Interviewer: The target is a bacterial Ni/Fe hydrogenase: MNLPPTLIIGIGNPSRGDDALGPRCIERLEAMALPGVELLTDFQLQVEYALDLQGREQVIFIDAAASGPEPFLYGPVAAMEDVSYSSHALSPGALLHAYQKLYGEPPPACVMAIRGYGFELGEGLTEQAAGNLEAALAALTETMGCGSASGRQSS

The starting binder is a nanobody, numbered sequentially along its chain: QVQLAESGGGLVQAGGSLRLSCAASGRTFSGKAVGWFRQAPGKERDFVAGIRWSSGSTYYADSVKGRFTITRDNYKNTLYLQMDSLKPEDTAVYYCKGLVQTSGGNYYQTVWGQGTLVTVSS

Backbone model:
């Protein structure tokens, strides 16, 4: 099998402060050379990525969150009806729904939503967002997965 | 950085046809999904059609199903969009979008073309 079983998609605009959290996380994961992992980054999630979900054992979406839990929220996401195909705001749930229309049950999927604080054009990561990124990387490397139905547990 | 070049746009009467091409310079298209988007004046950029380069599997926006056909040619490293039964509402700048692999890894970044204008007159 040539297809890496884990697809990780990092979303964000690297030029807008903490919106770089997704792409920055992908850069860090790439440097780790993780076996069985394929990495993809984009400014926004695009509906044609449903075609790249086929054959995966799991999918992980990484994005910045302007609100919500610190340092991050890491948990499962399911297909949900959102029929917008514009570049404006395609959610992970909407992408999984597009997959479902094509192929049936999508692979297990998780969101890693890393808490950010400043999203201004031309700014780098805030210090607190950089700390949250480190926490997210630690969580991803400890528990790379969305909770397989077969019950494989890392203790 | 890899550049995508669209061609084949122009002015066409309603009911007519056009074929858009998108060629990648420097590197081949990856095995990942690639596609066409369009942006009409005053509107957001919308998805039109996608194809997974490795398998040839396709996905179309509802507004173009049955009228548009996306294809690829691995030998020429070129993505195509055949547009038939064109309507005035298809008037837009059409963009090619691809994924390119970074050197030696399983890391893919998006690349957009410059766009090609399609005008459909009534």
């Amino acid at each position: 099998m040539n297809l890496p079983p884990t697809l990780i998609i990092g979303i964000g605009n690297p030029s807008r402060g903490d919106d770089a959290l997704g792409p920055r996380c992908i850069e860090r994961l790439e440097a780790m050379a993780l076996p069985g992992v394929e990495l993809l980054t984009d400014f926004q999630l695009q509906v044609e990525y449903a075609l790249d979900l086929q054959g995966r054992e799991q999918v992980i979406f990484i994005d910045a969150a302007a609100s919500g839990p610190e340092p991050f929220l890491y948990g499962p996401v399911a297909a949900m009806e959102d029929v917008s195909y514009s570049s404006h705001a395609l959610s992970p749930g909407a992408l999984l729904h597009a997959y479902q229309k094509l192929y049936g049950e999508p692979p297990p999927a998780c969101v890693m939503a890393i808490r950010g604080y400043g999203f201004e054009l031309g700014e780098g990561l805030t210090e607190q967002a950089a700390g949250n990124l480190e926490a997210a990387l630690a969580a991803l490397t400890e528990t790379m997965g969305c909770g397989s139905a077969s019950g494989r547990q890392s203790s | 950085q890899v550049q995508l070049a669209e061609s084949g746009g122009g002015l066409v009467q309603a009911g007519g046809s056009l074929r858009l091409s998108c060629a990648a310079s420097g590197r081949t298209f990856s095995g990942k999904a690639v596609g066409w988007f369009r942006q009409a004046p005053g509107k957001e950029r919308d998805f039109v059609a996608g194809i997974r380069w490795s398998s040839g599997s396709t996905y179309y926006a509802d507004s173009v199903k049955g009228r548009f056909t996306i294809t690829r040619d691995n030998y020429k490293n070129t993505l195509y969009l055949q547009m038939d039964s064109l309507k005035p509402e298809d008037t837009a700048v059409y963009y090619c979008k691809g994924l390119v692999q970074t050197s030696g890894g399983n890391y893919y970044q998006t690349v957009w073309g410059q766009g090609t204008l399609v005008t459909v007159s009534s």

What does the site look like?

Designer: The binder's CDR3 pairs with a target strand, V37 to D42, and reaches helix residues I26 and E30. CDR1, CDR2 and the framework cover a helical patch including V47, E48, L51 and D52. All structures and outcomes here are computational predictions about the interface, not measurements.

Interviewer: Each trial mutates the template, the best design so far. If we make R52S/Y59L in CDR2, do we lose affinity?

Designer: No, we are predicted to gain it, and this becomes the template. S52 gives up arginine's hydrogen bond to the target's L51 backbone. L59 lets go of target A98 but still packs against V47, L51 and L102. Leucine plausibly suits that greasy patch, though either mutation could be responsible.

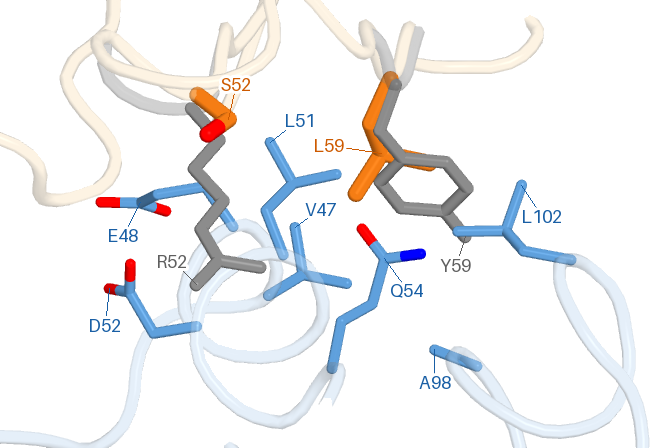
R52S/Y59L near target V47, L51 and L102, with old side chains gray, new ones orange and target residues blue. Each close-up shows one of several predicted models, with close polar atoms joined by dashes; the description keeps to bonds found in a majority of the models.

Interviewer: Does L59F/L99I strengthen the binder's hold?

Designer: No, predicted binding weakens. F59 regains target A98, and I99 in CDR3 adds Y49 to its L40 contact. However, the binder's T110 loses its hydrogen bonds to target T41 and Y49, which may outweigh the extra packing.

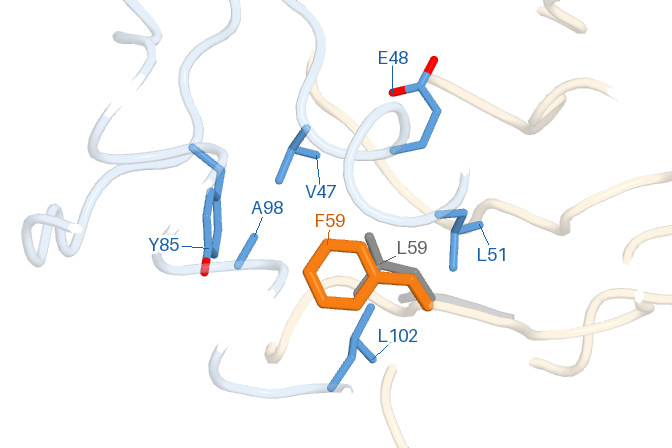
L59F beside target V47, L51, A98 and L102.

Interviewer: If L99I were the only change, would binding stay the same?

Designer: No, it is expected to decrease. Leucine rests against target L40, whereas isoleucine merely grazes Y49, and the binder's T110 again loses its bond to T41. Branching near the backbone may fit poorly here, which could also explain the previous trial.

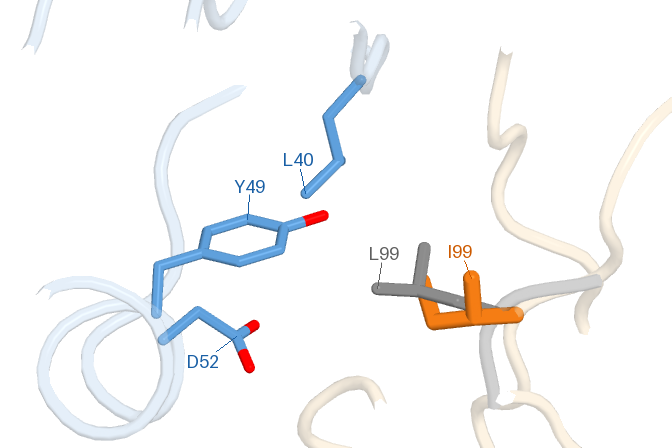
L99I near target L40, Y49 and D52.

Interviewer: What is your verdict on G50Y/L59I in CDR2: help, hindrance or neither?

Designer: A large predicted hindrance, with no reliable binding arrangement emerging. G50 lies just beside target E48 and L51, so a tyrosine ring may have no room, but I59 could contribute too.

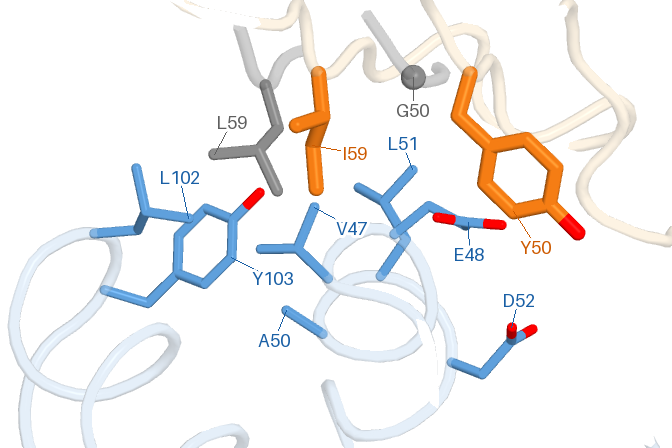
G50Y/L59I near target V47, E48, L51 and L102.

Interviewer: Does K32G/T110P leave binding better or worse?

Designer: Neither; it looks about equal in the model, so the template stays. CDR1 loses K32's salt bridge to target E38, but also a possible repulsion from R56. In CDR3, proline keeps threonine's packing against target D42 without its hydrogen bonds. Opposing effects might be cancelling.

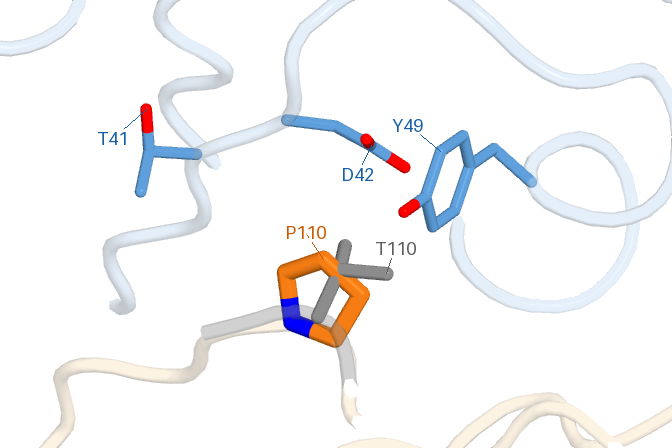
T110P beside target T41, D42 and Y49.

Interviewer: Would Y107R/Q109E in CDR3 cost us affinity?

Designer: No, predicted affinity rises, and we carry both forward. R107 leaves target T41 but keeps tyrosine's packing on I26, E30 and L39, adding a salt bridge to E30. The binder's T102 also gains a hydrogen bond to E30. Position 109 only brushes target T41 either way, so arginine is the likelier cause, though it isn't tested alone.

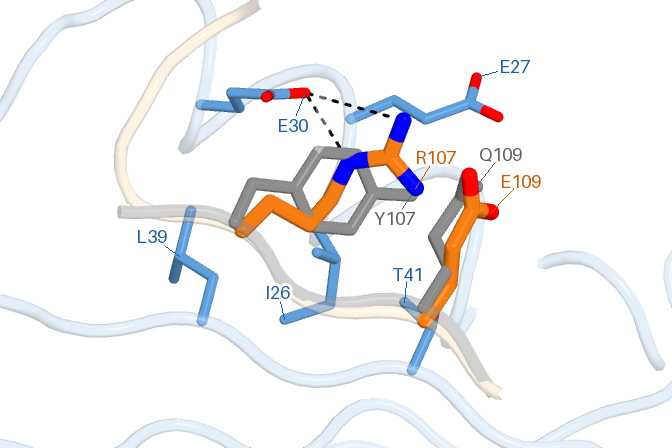
Y107R/Q109E near target I26, E30, L39 and T41.

Interviewer: Does A33V/S52K tighten the grip?

Designer: No, modelled binding gets much weaker. K52 packs against target L51, but in CDR1, V33 loses alanine's backbone hydrogen bond to target D52. The bulkier valine may push the backbone away, although lysine's share is unknown.

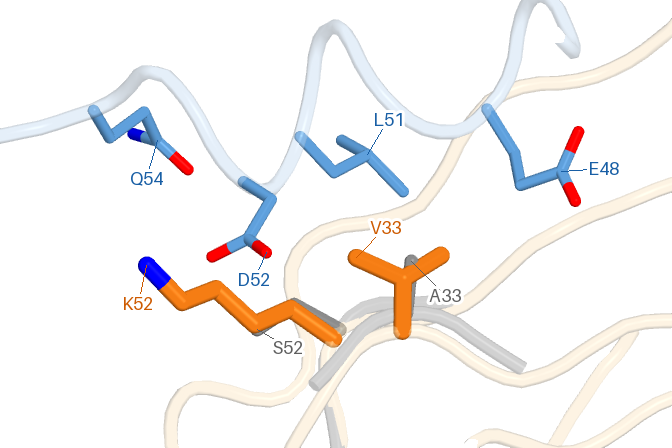
A33V/S52K near target E48, L51 and D52.

Interviewer: With K97L/L99T in CDR3, would binding hold steady?

Designer: No, it is predicted to fall sharply. K97 forms salt bridges with target D42 and E48 and a hydrogen bond with Y49, while leucine only leans on Q46. T99 also gives up most of leucine's contact with target L40 and Y49. Leaving those acids without a positive partner is probably costly.

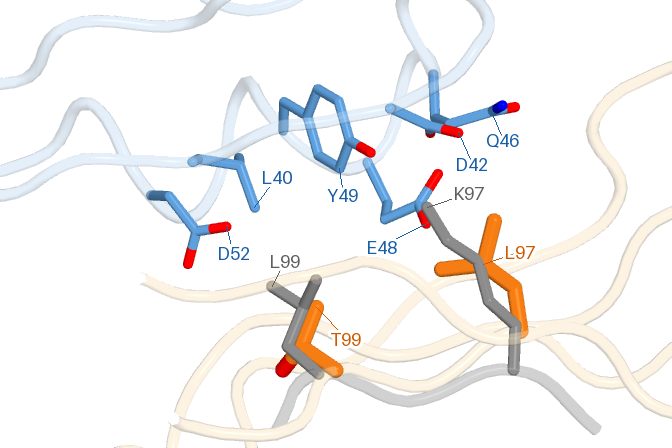
K97L/L99T near target L40, D42, E48 and Y49.

Interviewer: Is Y108V a help, a hindrance or neither?

Designer: A hindrance, by the prediction. Y108 lies against target E38 and pairs its backbone with L39 and T41. Valine picks up L40 and keeps the L39 bond, but loses E38 and T41. The ring may help seat CDR3 along the strand.

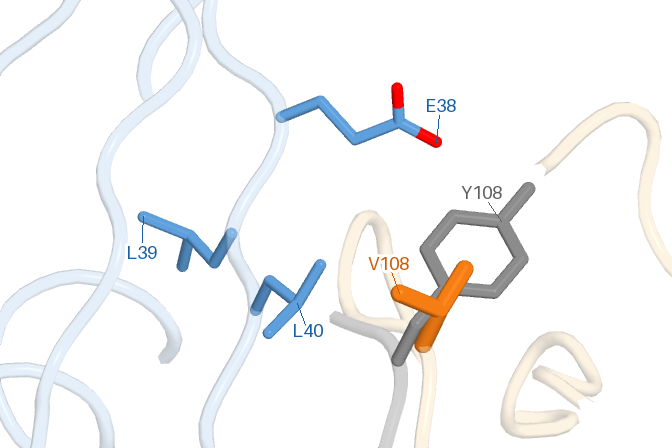
Y108V beside target E38, L39 and L40.

Interviewer: Tell me whether K32F/R107Y binds better or worse.

Designer: Far worse in the model, and the binder sits differently. The salt bridges to target E38 and E30 both vanish, leaving F32 glancing off target E48 and Y107 off D82. Those charge pairs may help orient the binder.

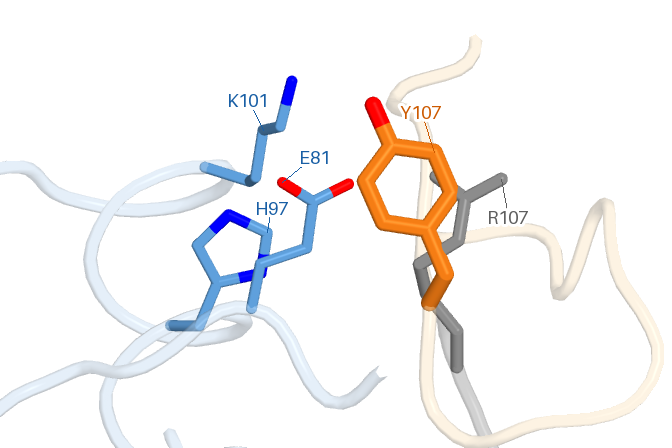
R107Y near target E81, H97 and K101, with the old binder laid onto the new pose.

Interviewer: If we make K32E/T110E, does affinity suffer?

Designer: Yes, it is predicted to drop steeply, and the binder finds no dependable position. In the template, residue 32 faces target E38 and D52, and residue 110 faces D42. Putting acids opposite acids likely causes repulsion.

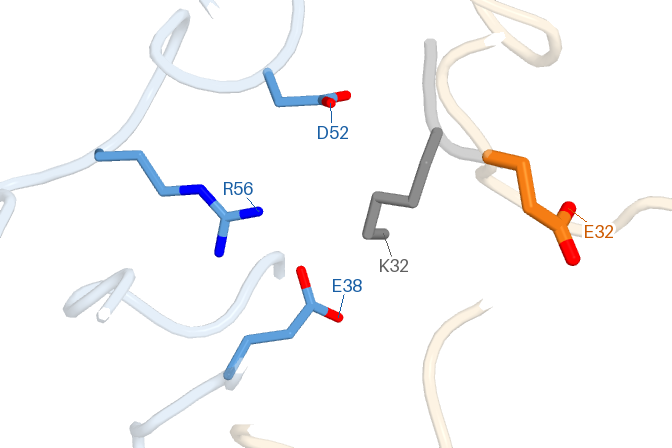
K32E near target E38, D52 and R56, with the variant laid onto the earlier design's pose.

Interviewer: Does L99R/R107Y strengthen binding?

Designer: No, computed binding weakens. R99 gains salt bridges to target E48 and D52 and a hydrogen bond to Y49, but the binder's K97 loses its own Y49 bond. Meanwhile, Y107 and T102 make no polar links to target E30. The new charge pairs seem not to cover those losses.

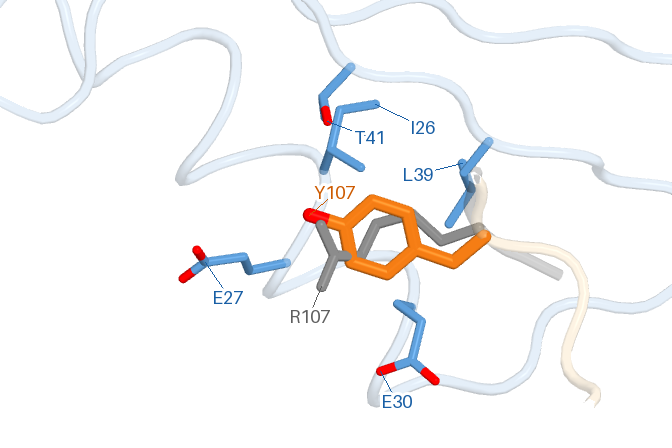
R107Y near target I26, E30, L39 and T41.

Interviewer: If T110P were the only difference, would binding be unchanged?

Designer: No, it is expected to increase, giving a new template. Both threonine and proline simply pack against target D42 here, so contacts don't explain it. Proline may stiffen CDR3 in a useful shape. The earlier tie with K32G/T110P hints that K32 is worth keeping, though that template differed.

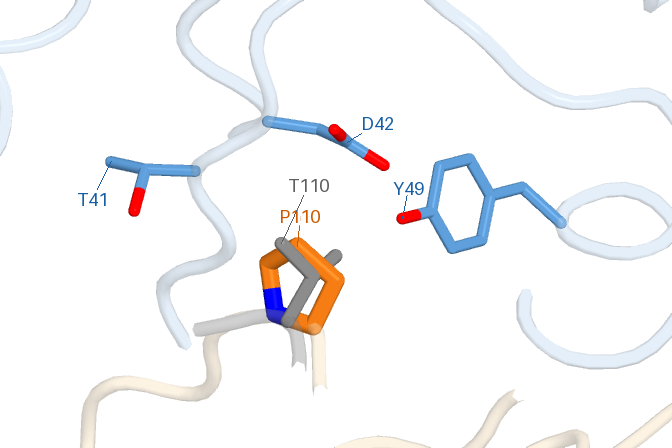
T110P beside target T41, D42 and Y49.

Interviewer: And your verdict on P110V?

Designer: A predicted hindrance. Valine packs against target D42 just as proline does, which again suggests that backbone shape matters more than contact here.

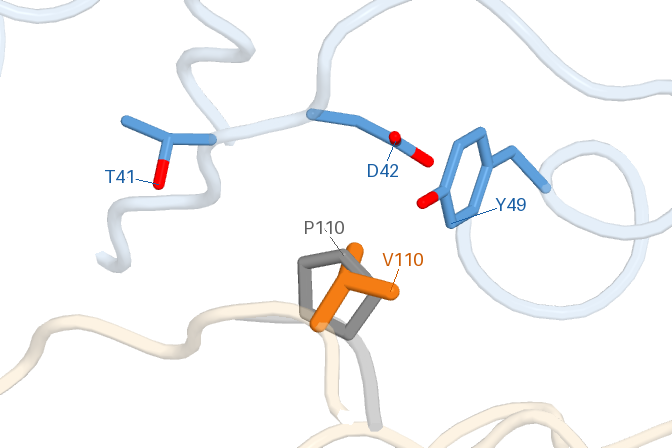
P110V beside target T41, D42 and Y49.

Interviewer: Is binding better or worse with L59Y/P110T?

Designer: Much worse, in the prediction. Y59 meets target V47, L51 and L102 as leucine does, and T110 even forms hydrogen bonds with D42 and Y49. Contacts don't account for the drop, but it fits a preference for leucine and proline at these positions.

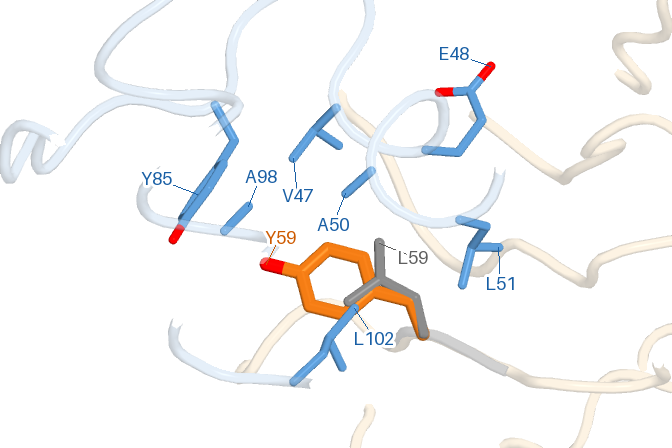
L59Y beside target V47, L51 and L102.

Interviewer: Do we lose affinity with L59S/P110Y?

Designer: Yes, the predicted loss is large, and no convincing complex forms. Small, polar serine probably covers the target's V47, L51 and L102 poorly, while tyrosine may crowd target D42 or loosen CDR3.

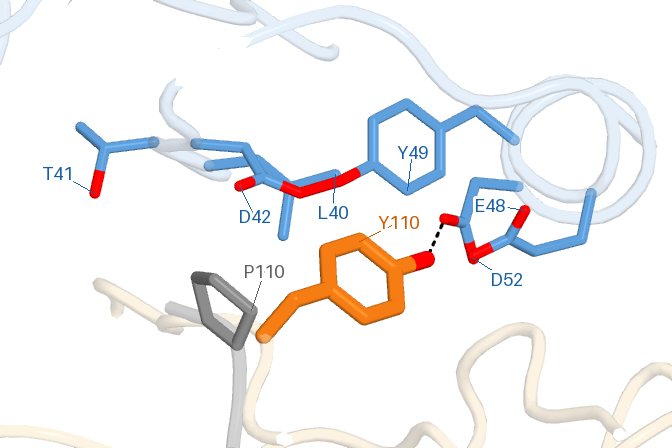
P110Y near target T41, D42 and Y49.

Interviewer: Does L59V/K97D give a firmer hold?

Designer: No, modelled binding is weaker. V59 keeps target L51 and L102 but trades V47 for E48. D97 loses lysine's links to target D42, E48 and Y49 and puts a negative charge near E48, which I suspect is the greater problem.

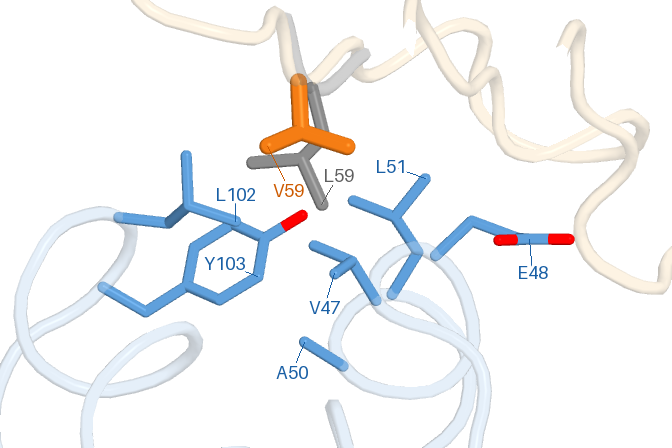
L59V near target V47, E48, L51 and L102.

Interviewer: Would L99P/R107Y leave binding where it is?

Designer: No, it is predicted to decrease greatly. P99 loses leucine's packing on target Y49 and finds no lasting partner, and Y107 again gives up the salt bridge to target E30. A proline at 99 may also distort the loop.

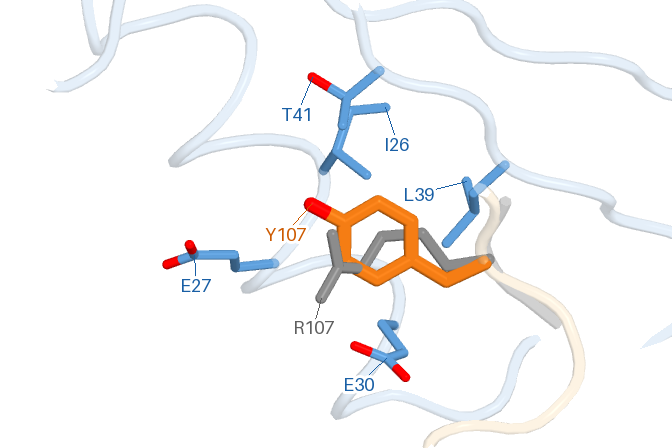
R107Y near target I26, E30, L39 and T41.

Interviewer: Which design comes out best?

Designer: The one carrying R52S/Y59L/Y107R/Q109E/T110P, predicted to bind far better than the start, with a confidently modelled interface: QVQLAESGGGLVQAGGSLRLSCAASGRTFSGKAVGWFRQAPGKERDFVAGISWSSGSTLYADSVKGRFTITRDNYKNTLYLQMDSLKPEDTAVYYCKGLVQTSGGNRYEPVWGQGTLVTVSS

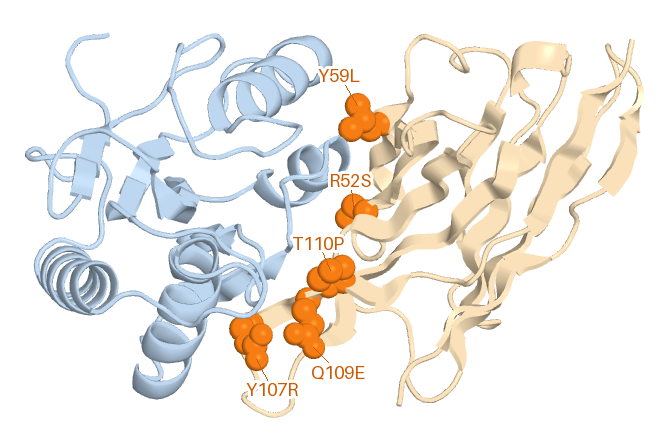
The final complex, with the target pale blue, the binder pale orange and side chains that differ from the start as orange spheres.

Interviewer: So what does this target want from a binder?

Designer: The predictions favor positive charges facing its acids: binder K97 at D42 and E48, R107 at E30 and, less certainly, K32 at E38. They favor leucine at 59, against the target's V47, L51 and L102, and at 99, near Y49. Binder N106 and Y108 pair with the target strand, with tyrosine preferred to valine at 108, and proline does best at 110. Binder F37 and F47 pack around target E48 throughout the retained designs, but are never varied.

The predictions discourage acids at binder positions 32, 97 and 110, bulk at 33 and 50, and replacing L99. Most of that evidence comes from paired mutations, so only the preferences at 99, 108 and 110 are isolated. Extra hydrogen bonds or salt bridges do not by themselves ensure better predicted binding.